Scientist: The target is a GAF domain-containing protein from Bacillota, possibly just one domain of it, and the binder is a nanobody.

Target: MGLIRIQKTTQKVADAIAAVLDVDVSIVDEKLYRVAATGRNKNKIGERLPENCAFEMVEKNKEPMYIENPGSIKACSNCSVKGKCDVMSTIGYPIIDSDKLIGVIGIIAFDMRQKERIHKNYKSLLIFLGTLGSLISESLSNLKLTCCASKTY

Starting nanobody: QVQLVESGGSLVQPGGSLRLSCAASGRIDDGYVMGWFRQAPGKEREFVAAILWSSDLTNYADSAKGRFTLSRDNTKNTVYLQMNSLKPDDTAVYYCAAGEFQGKNFWPKNADYWGQGTQVTVSS

Computed backbone of the complex, before any changes:
């Protein structure tokens, strides 16, 4: 079962993060389709992320990633939107359900104010995103349990 | 098993409007998209528009943007296609279809359920 089945819940989580932190948020599924987004990427919901994006590395490694300066790593330079990437900083956090990757929560800074906010708090943000990822995973598991109960009846 | 039944196809004049309906009999999975394809004589079946069953996420073909609008009535288990500013090129059999979400694009080969089709004719 994929995050798209709980798209409304996933979007509410993205909106809540954006409202509290005043950053842009994207949440993607295991196939790198953007399931939820706020801010500049909201019109890209339902689209697959560009090739060689930072969140692809998060999915491959199943480890969170903090990129303080995207221009300093090659992952962003190989992106299909080269020369147009205006991301100033980002954190990606994998969403894991029963040892399976189901997606990534991404917070994105597009200006210096957002970048500084992420930088000052990045360790606490990693814990926060981990907790939210677990809640999303639990929401998907609850949908799965409800479906199974209906089938057994 | 889901059965899809289209209705609302008719003869209309250029510039006119028409509303198609697609009623589903049975539960559609929350990860499914429900949408419309059309096939004109001598052409391949082409995507028109789709909506994620469990949310308001929609996608439109370029030929439909700005003129066609999808909506859903959960109480009637029905999807509507409102078609405005109709042109002769919109003449086709319109098919309702449902299949798993696989990104923004909804291809005919990925549809699990199809309706019978409803004829739309735009002519003077």
């Amino acid at each position: 079962m994929g995050l798209i089945r709980i798209q409304k819940t996933t979007q509410k989580v993205a909106d809540a993060i954006a409202a509290v932190l005043d950053v842009d948020v994207s949440i993607v599924d295991e196939k790198l389709y953007r399931v939820a987004a706020t801010g500049r990427n909201k019109n890209k919901i339902g689209e697959r992320l560009p090739e060689n994006c930072a969140f692809e590395m998060v999915e491959k490694n199943k480890e969170p990633m903090y990129i303080e300066n995207p221009g300093s790593i090659k992952a962003c330079s190989n992106c299909s939107v080269k020369g147009k990437c205006d991301v100033m900083s980002t954190i990606g956090y994998p969403i894991i359900d029963s040892d399976k990757l189901i997606g990534v929560i991404g917070i994105i800074a597009f200006d210096m104010r957002q970048k500084e906010r992420i930088h000052k708090n990045y360790k606490s943000l990693l814990i926060f995103l981990g907790t939210l990822g677990s809640l999303i995973s639990e929401s998907l598991s609850n949908l799965k349990l409800t479906c199974c109960a209906s089938k057994t009846y | 098993q889901v059965q899809l039944v289209e209705s609302g196809g008719s003869l209309v004049q250029p510039g006119g409007s028409l509303r198609l309906s697609c009623a589903a009999s049975g539960r559609i999975d929350d990860g499914y998209v429900m949408g419309w394809f059309r096939q004109a004589p001598g052409k391949e079946r082409e995507f028109v528009a789709a909506i994620l069953w469990s949310s308001d996420l929609t996608n439109y073909a370029d030929s439909a943007k700005g003129r066609f609008t999808l909506s859903r009535d959960n109480t009637k288990n029905t999807v509507y296609l409102q078609m405005n500013s109709l042109k002769p090129d919109d003449t086709a059999v319109y098919y309702c279809a449902a299949g798993e979400f696989q990104g923004k694009n909804f291809w005919p080969k990925n549809a699990d359920y199809w309706g019978q089709g409803t004829q739309v004719t735009v002519s003077s």

Where is the site?

Colleague: It spans the target's N-terminal helix, a strand carrying Y33 and the loop around I45. Numbering is sequential along each chain, with no antibody scheme. All the structures and binding outcomes here are computed, and none is measured. Each round mutates the template, the best design so far.

Scientist: Round one makes D29→E and D30→Y in CDR1, L57→V in CDR2 and G103→K in CDR3. D29 forms a salt bridge with target R5, and D30 rests against it. L57 touches target I45, while G103 grazes target Y33 and G46. Is binding lost?

Colleague: Yes, predicted binding declines sharply, and no reliable pose emerges. Glutamate keeps the charge, but its extra length may misplace the salt bridge. The starting design remains the template.

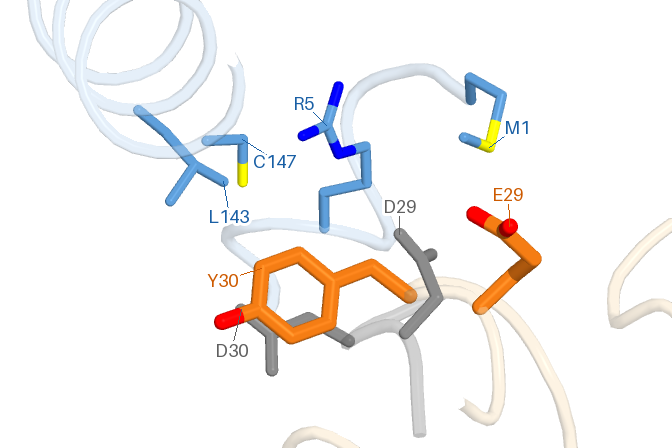
D30→Y and D29→E near target M1 and R5, with old side chains gray, new ones orange and target residues blue. The close-ups each come from a single predicted structure, whose polar contacts are dashed; only those that persist from model to model count as bonds in the text.

Scientist: Next come D29→G, L52→W, S54→L and F101→Y. Besides D29's salt bridge, L52 lies against target I4 and Q7, S54 brushes the same helix, and F101 sits on target I4. Estimate whether this improves, impairs or maintains binding.

Colleague: It likely impairs it severely, with no dependable placement. Glycine cannot pair with target R5, and the larger side chains may crowd the helix. The template stays.

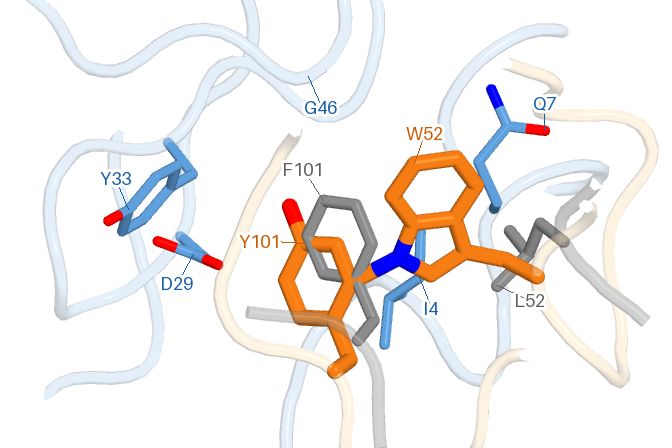
F101→Y and L52→W with target I4, Q7 and Y33.

Scientist: Take D30→W, S55→Q, L57→N and K104→L. D30 touches target R5, S55 hydrogen-bonds to target Q7, and L57 meets target I45. K104 has a salt bridge to target E47 and a backbone hydrogen bond with target G46. Do they do anything to binding?

Colleague: Yes, they strengthen it in the prediction, and this becomes the template. The pose shifts. W30 lies against target K8, and N57 hydrogen-bonds to the backbone of target K42 while still touching I45. L104 gives up the salt bridge but keeps the backbone bond and nestles against target G46. Q55 makes only glancing contact, and S54 replaces L52 against target Q7.

Plausibly, the tryptophan ring suits lysine's long aliphatic stem, and asparagine's amide satisfies exposed backbone as leucine cannot. No single mutation can take the credit.

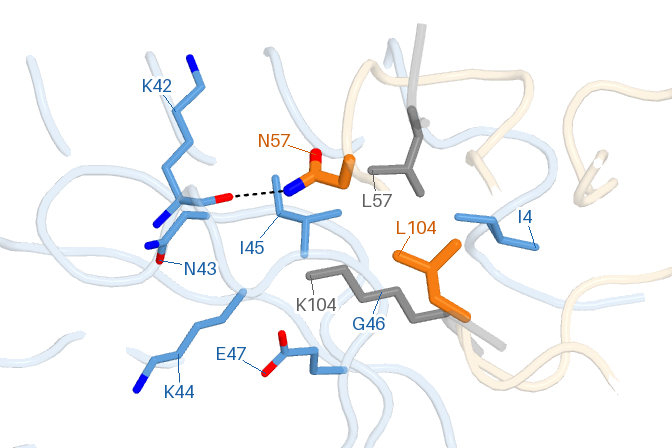
K104→L and L57→N beside target K42, I45, G46 and E47.

Scientist: Now D29→T, S54→A, N57→F and F101→L. D29 pairs with target R5, S54 has a backbone hydrogen bond to target K8, and N57 holds the K42 backbone. F101 now touches target I4, Y33 and G46. Does binding suffer?

Colleague: Yes, it is predicted to fall steeply, without a credible pose. Losing the charge, the amide or the aromatic ring could each be responsible. None of these mutations is kept.

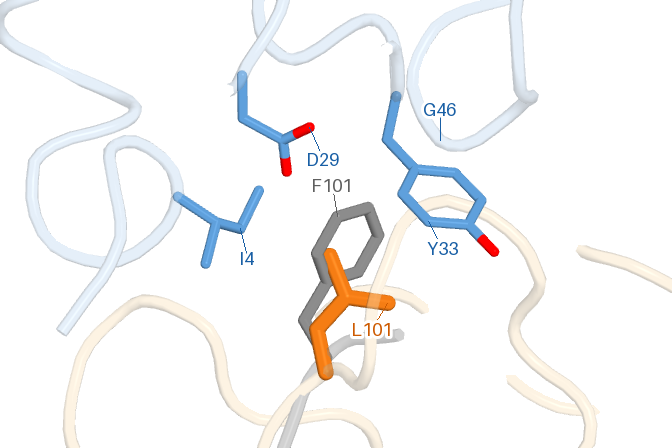
F101→L overlaid on the template's pose, with target I4, Y33 and G46.

Scientist: What is your estimate for L52→P, N57→I, G103→L and L104→A? L52 and G103 only skim the target, while N57 and L104 hydrogen-bond to its loop backbone at K42 and G46.

Colleague: Binding is likely much worse, and the pose is uncertain. Isoleucine has no side-chain hydrogen bond to offer, and proline may distort CDR2. The template holds.

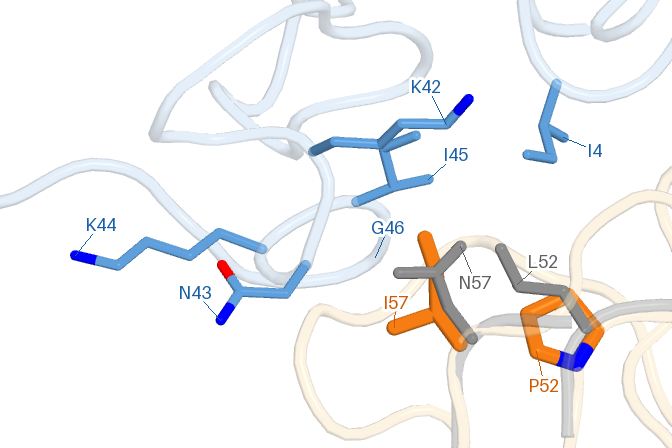
N57→I and L52→P overlaid on the template's pose, near target K42 and I45.

Scientist: Consider W30→D, N57→L, F106→G and P108→L. W30 leans on target K8 and N57 bonds to target K42, while CDR3's F106 and P108 have no lasting target contact. Is there any effect?

Colleague: Yes, modelled binding weakens greatly, with no settled pose, so the template stands. The first two mutations restore starting residues and may undo the earlier gain. The others could alter CDR3's shape, which can matter without direct contact.

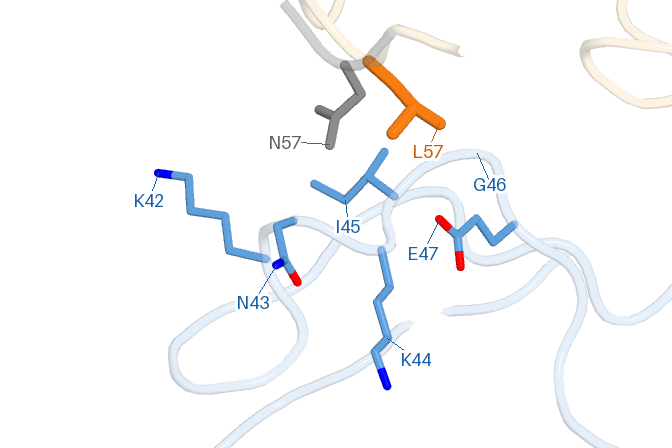
N57→L overlaid on the template's pose, beside target K42 and I45.

Scientist: Then G31→T, L52→F, N57→R and G103→Y. G31 grazes target I4 and R5, L52 and G103 lie lightly by target G46, and N57 contacts target K42 and I45. Is binding lost here?

Colleague: Yes, the prediction is far poorer and gives no trustworthy pose. Every replacement is larger, so crowding is possible, and arginine brings positive charge toward a lysine-bearing loop. Nothing carries forward.

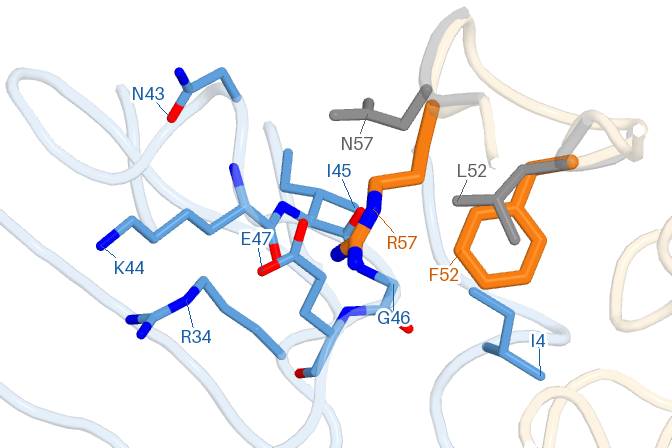
N57→R and L52→F overlaid on the template's pose, near target K44, I45 and E47.

Scientist: F101→Y comes alone. The phenylalanine ring sits against target I4, Y33 and G46. Would you expect better, worse or unchanged binding?

Colleague: Likely far worse, with no convincing pose. Tyrosine adds only a hydroxyl, so I infer that this spot lacks room for it or buries it without a hydrogen-bond partner. This mutation could also account for the second round's result. The template keeps F101.

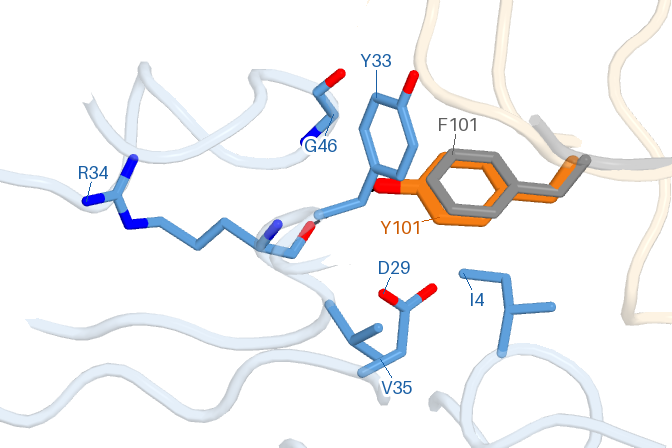
F101→Y with target I4, D29, Y33 and G46.

Scientist: Q102→R also comes alone. This CDR3 glutamine hydrogen-bonds through its backbone to target Y33. Does the mutation do anything at all?

Colleague: Yes, it strengthens predicted binding, and R102 enters the template. The backbone bond persists, and N57 gains a hydrogen bond to the backbone of target I45. The nanobody may settle better against that loop, but arginine makes no new contact of its own to explain the gain.

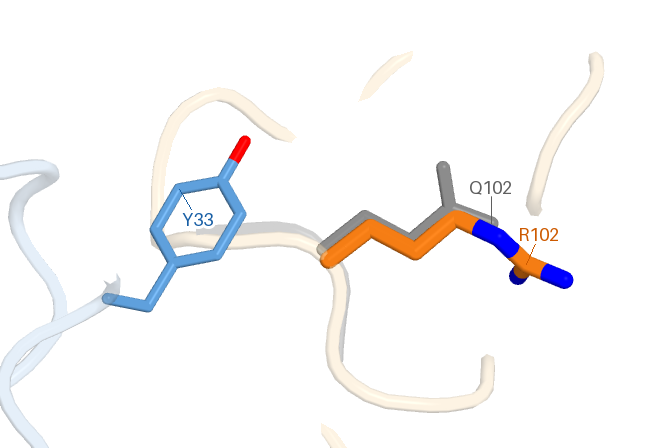
Q102→R beside target Y33.

Scientist: Next are R27→K, L52→W, Q55→H and N57→H. R27 has no persistent contact, and L52 skims target I4 and the loop. Q55 now rests on target I45, and N57 bonds to the K42 and I45 backbone. Does binding decline?

Colleague: Yes, heavily in the model, which finds no firm pose. Histidine can hydrogen-bond, but its ring may not reproduce the amide's geometry, and tryptophan adds bulk nearby. The template is unchanged.

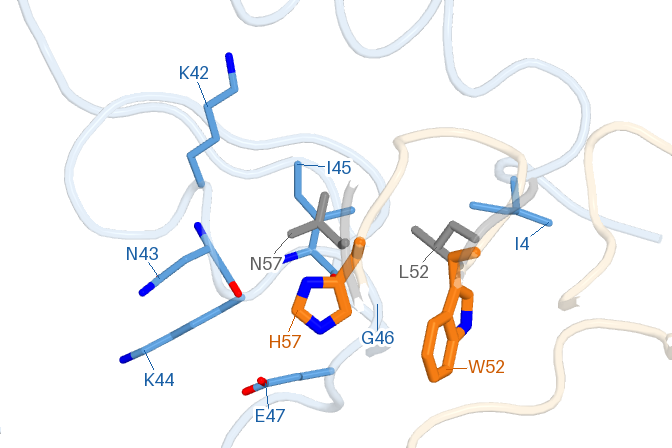
N57→H and L52→W overlaid on the template's pose, with target I4, K42 and I45.

Scientist: Estimate the effect of D29→W, W30→Y, L52→Y and R102→V. D29 pairs with target R5, W30 covers target R5 and K8, L52 makes only light contact, and R102's backbone holds target Y33.

Colleague: They likely impair binding badly, leaving the pose unresolved. Aromatic rings can lie against arginine, but they cannot replace aspartate's charge, which may be part of the cost. The template remains.

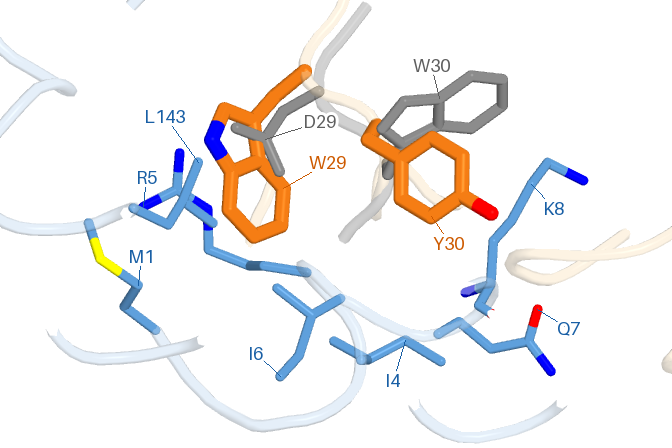
W30→Y and D29→W overlaid on the template's pose, near target R5 and K8.

Scientist: Do Y32→G, F101→L, R102→Y and G103→S change anything? The nanobody's Y32 has no regular target contact. F101 meets target I4, Y33 and G46, R102 bonds to that Y33, and G103 brushes it.

Colleague: Yes, computed binding is much weaker, with no reliable placement. Leucine may fill the ring's space poorly, and removing Y32's side chain could loosen CDR1, though the effects can't be separated. All are dropped.

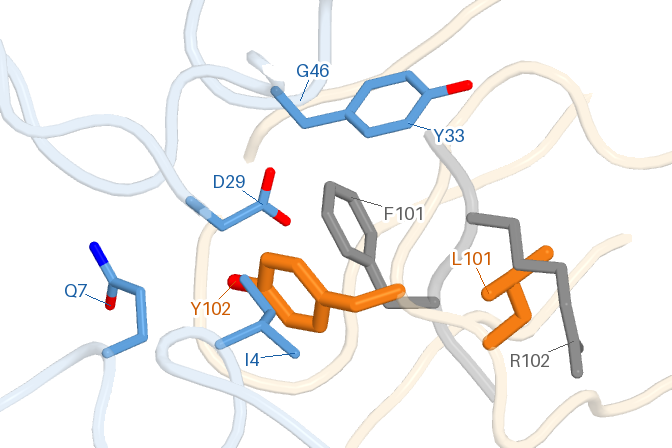
F101→L and R102→Y overlaid on the template's pose, with target I4, Y33 and G46.

Scientist: Now D29→R, Q55→S, R102→W and L104→N. D29 pairs with target R5, Q55 touches target I45, and the backbones of R102 and L104 bond to target Y33 and G46. Is binding lost with these?

Colleague: Yes, a large loss is predicted, and no pose is dependable. Arginine at 29 would face target R5 with a like charge, probably turning attraction into repulsion. The template stays.

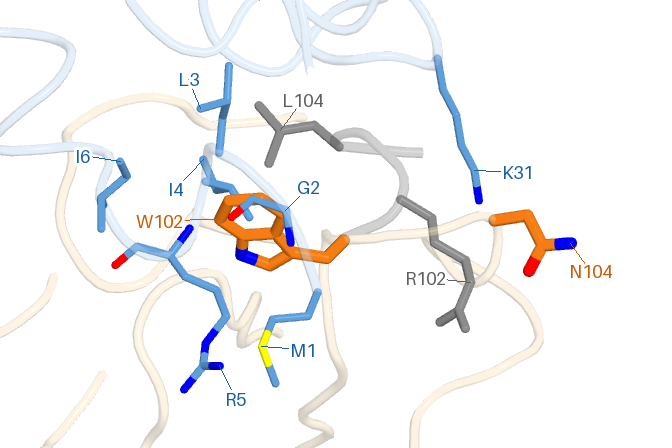
R102→W and L104→N with target I4, R5 and K31, overlaid on the template's pose.

Scientist: How do you rate D29→L, S54→W, Q55→D and N57→H? D29 supplies the salt bridge, S54 sits by target Q7 and K8, and Q55 and N57 both lie against target I45.

Colleague: They likely impair binding greatly, again without a clear pose. Leucine removes the charge pairing, and tryptophan may not fit where serine approaches the helix. None is retained.

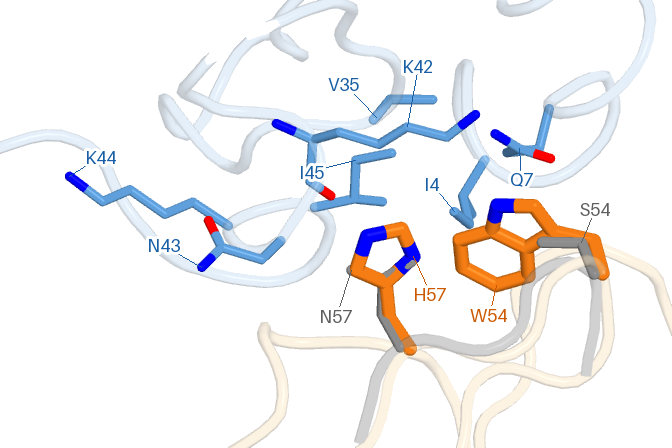
S54→W and N57→H overlaid on the template's pose, near target Q7, K42 and I45.

Scientist: Take D29→G, N57→L, F101→Y and R102→T. D29 engages target R5, N57 the loop backbone, F101 target I4, Y33 and G46, and R102 target Y33. Do they affect binding?

Colleague: Yes, they weaken it drastically in the prediction, with no credible pose. F101→Y is already damaging alone, and losing the salt bridge and the amide probably adds to that. The template stands.

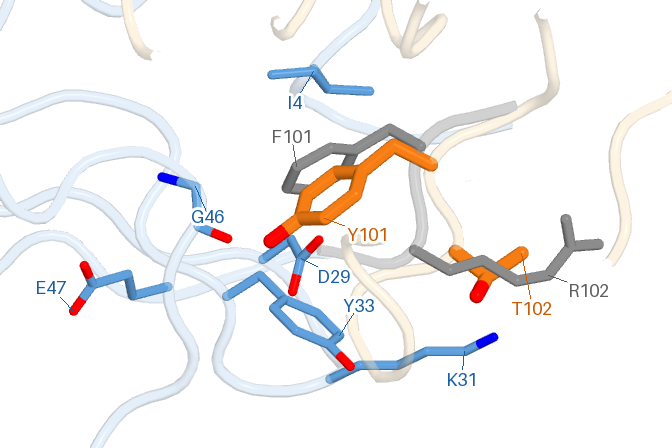
F101→Y and R102→T overlaid on the template's pose, with target I4, Y33 and G46.

Scientist: Which design is best overall?

Colleague: The one carrying D30→W, S55→Q, L57→N, Q102→R and K104→L. It is predicted to bind far better than the start, though its modelled interface is only moderately confident.

Final nanobody: QVQLVESGGSLVQPGGSLRLSCAASGRIDWGYVMGWFRQAPGKEREFVAAILWSQDNTNYADSAKGRFTLSRDNTKNTVYLQMNSLKPDDTAVYYCAAGEFRGLNFWPKNADYWGQGTQVTVSS

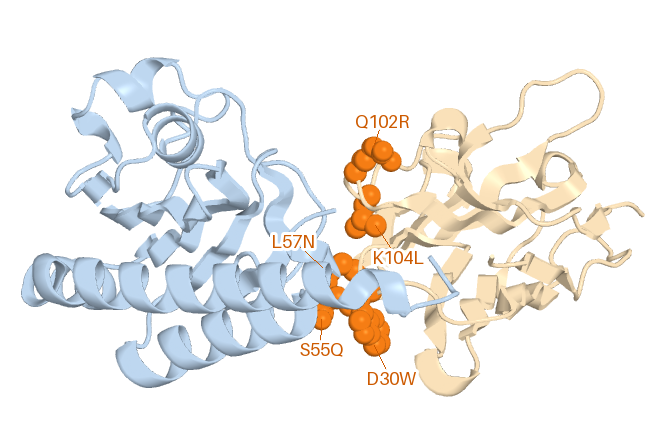
The final complex, with the target pale blue, the nanobody pale orange and mutated side chains as orange spheres.

Scientist: So what does this target want from a binder?

Colleague: Along the target's helix, the predictions favor aspartate at nanobody position 29 to pair with R5, a broad ring at 30 over R5 and K8, and a small residue at 54 by Q7. At the target's loop, they favor amides at 55 and 57 against I45, with N57 bonding to the backbone. In CDR3, they favor phenylalanine at 101 against target I4, Y33 and G46, arginine at 102 and leucine at 104, the last two making backbone hydrogen bonds to target Y33 and G46.

The clearest thing to avoid is tyrosine at 101. Replacing D29 or N57, or adding bulk at 52, 54 or 103, also looks risky. Those mutations only appear in groups, however, so only the preferences at 101 and 102 rest on single mutations.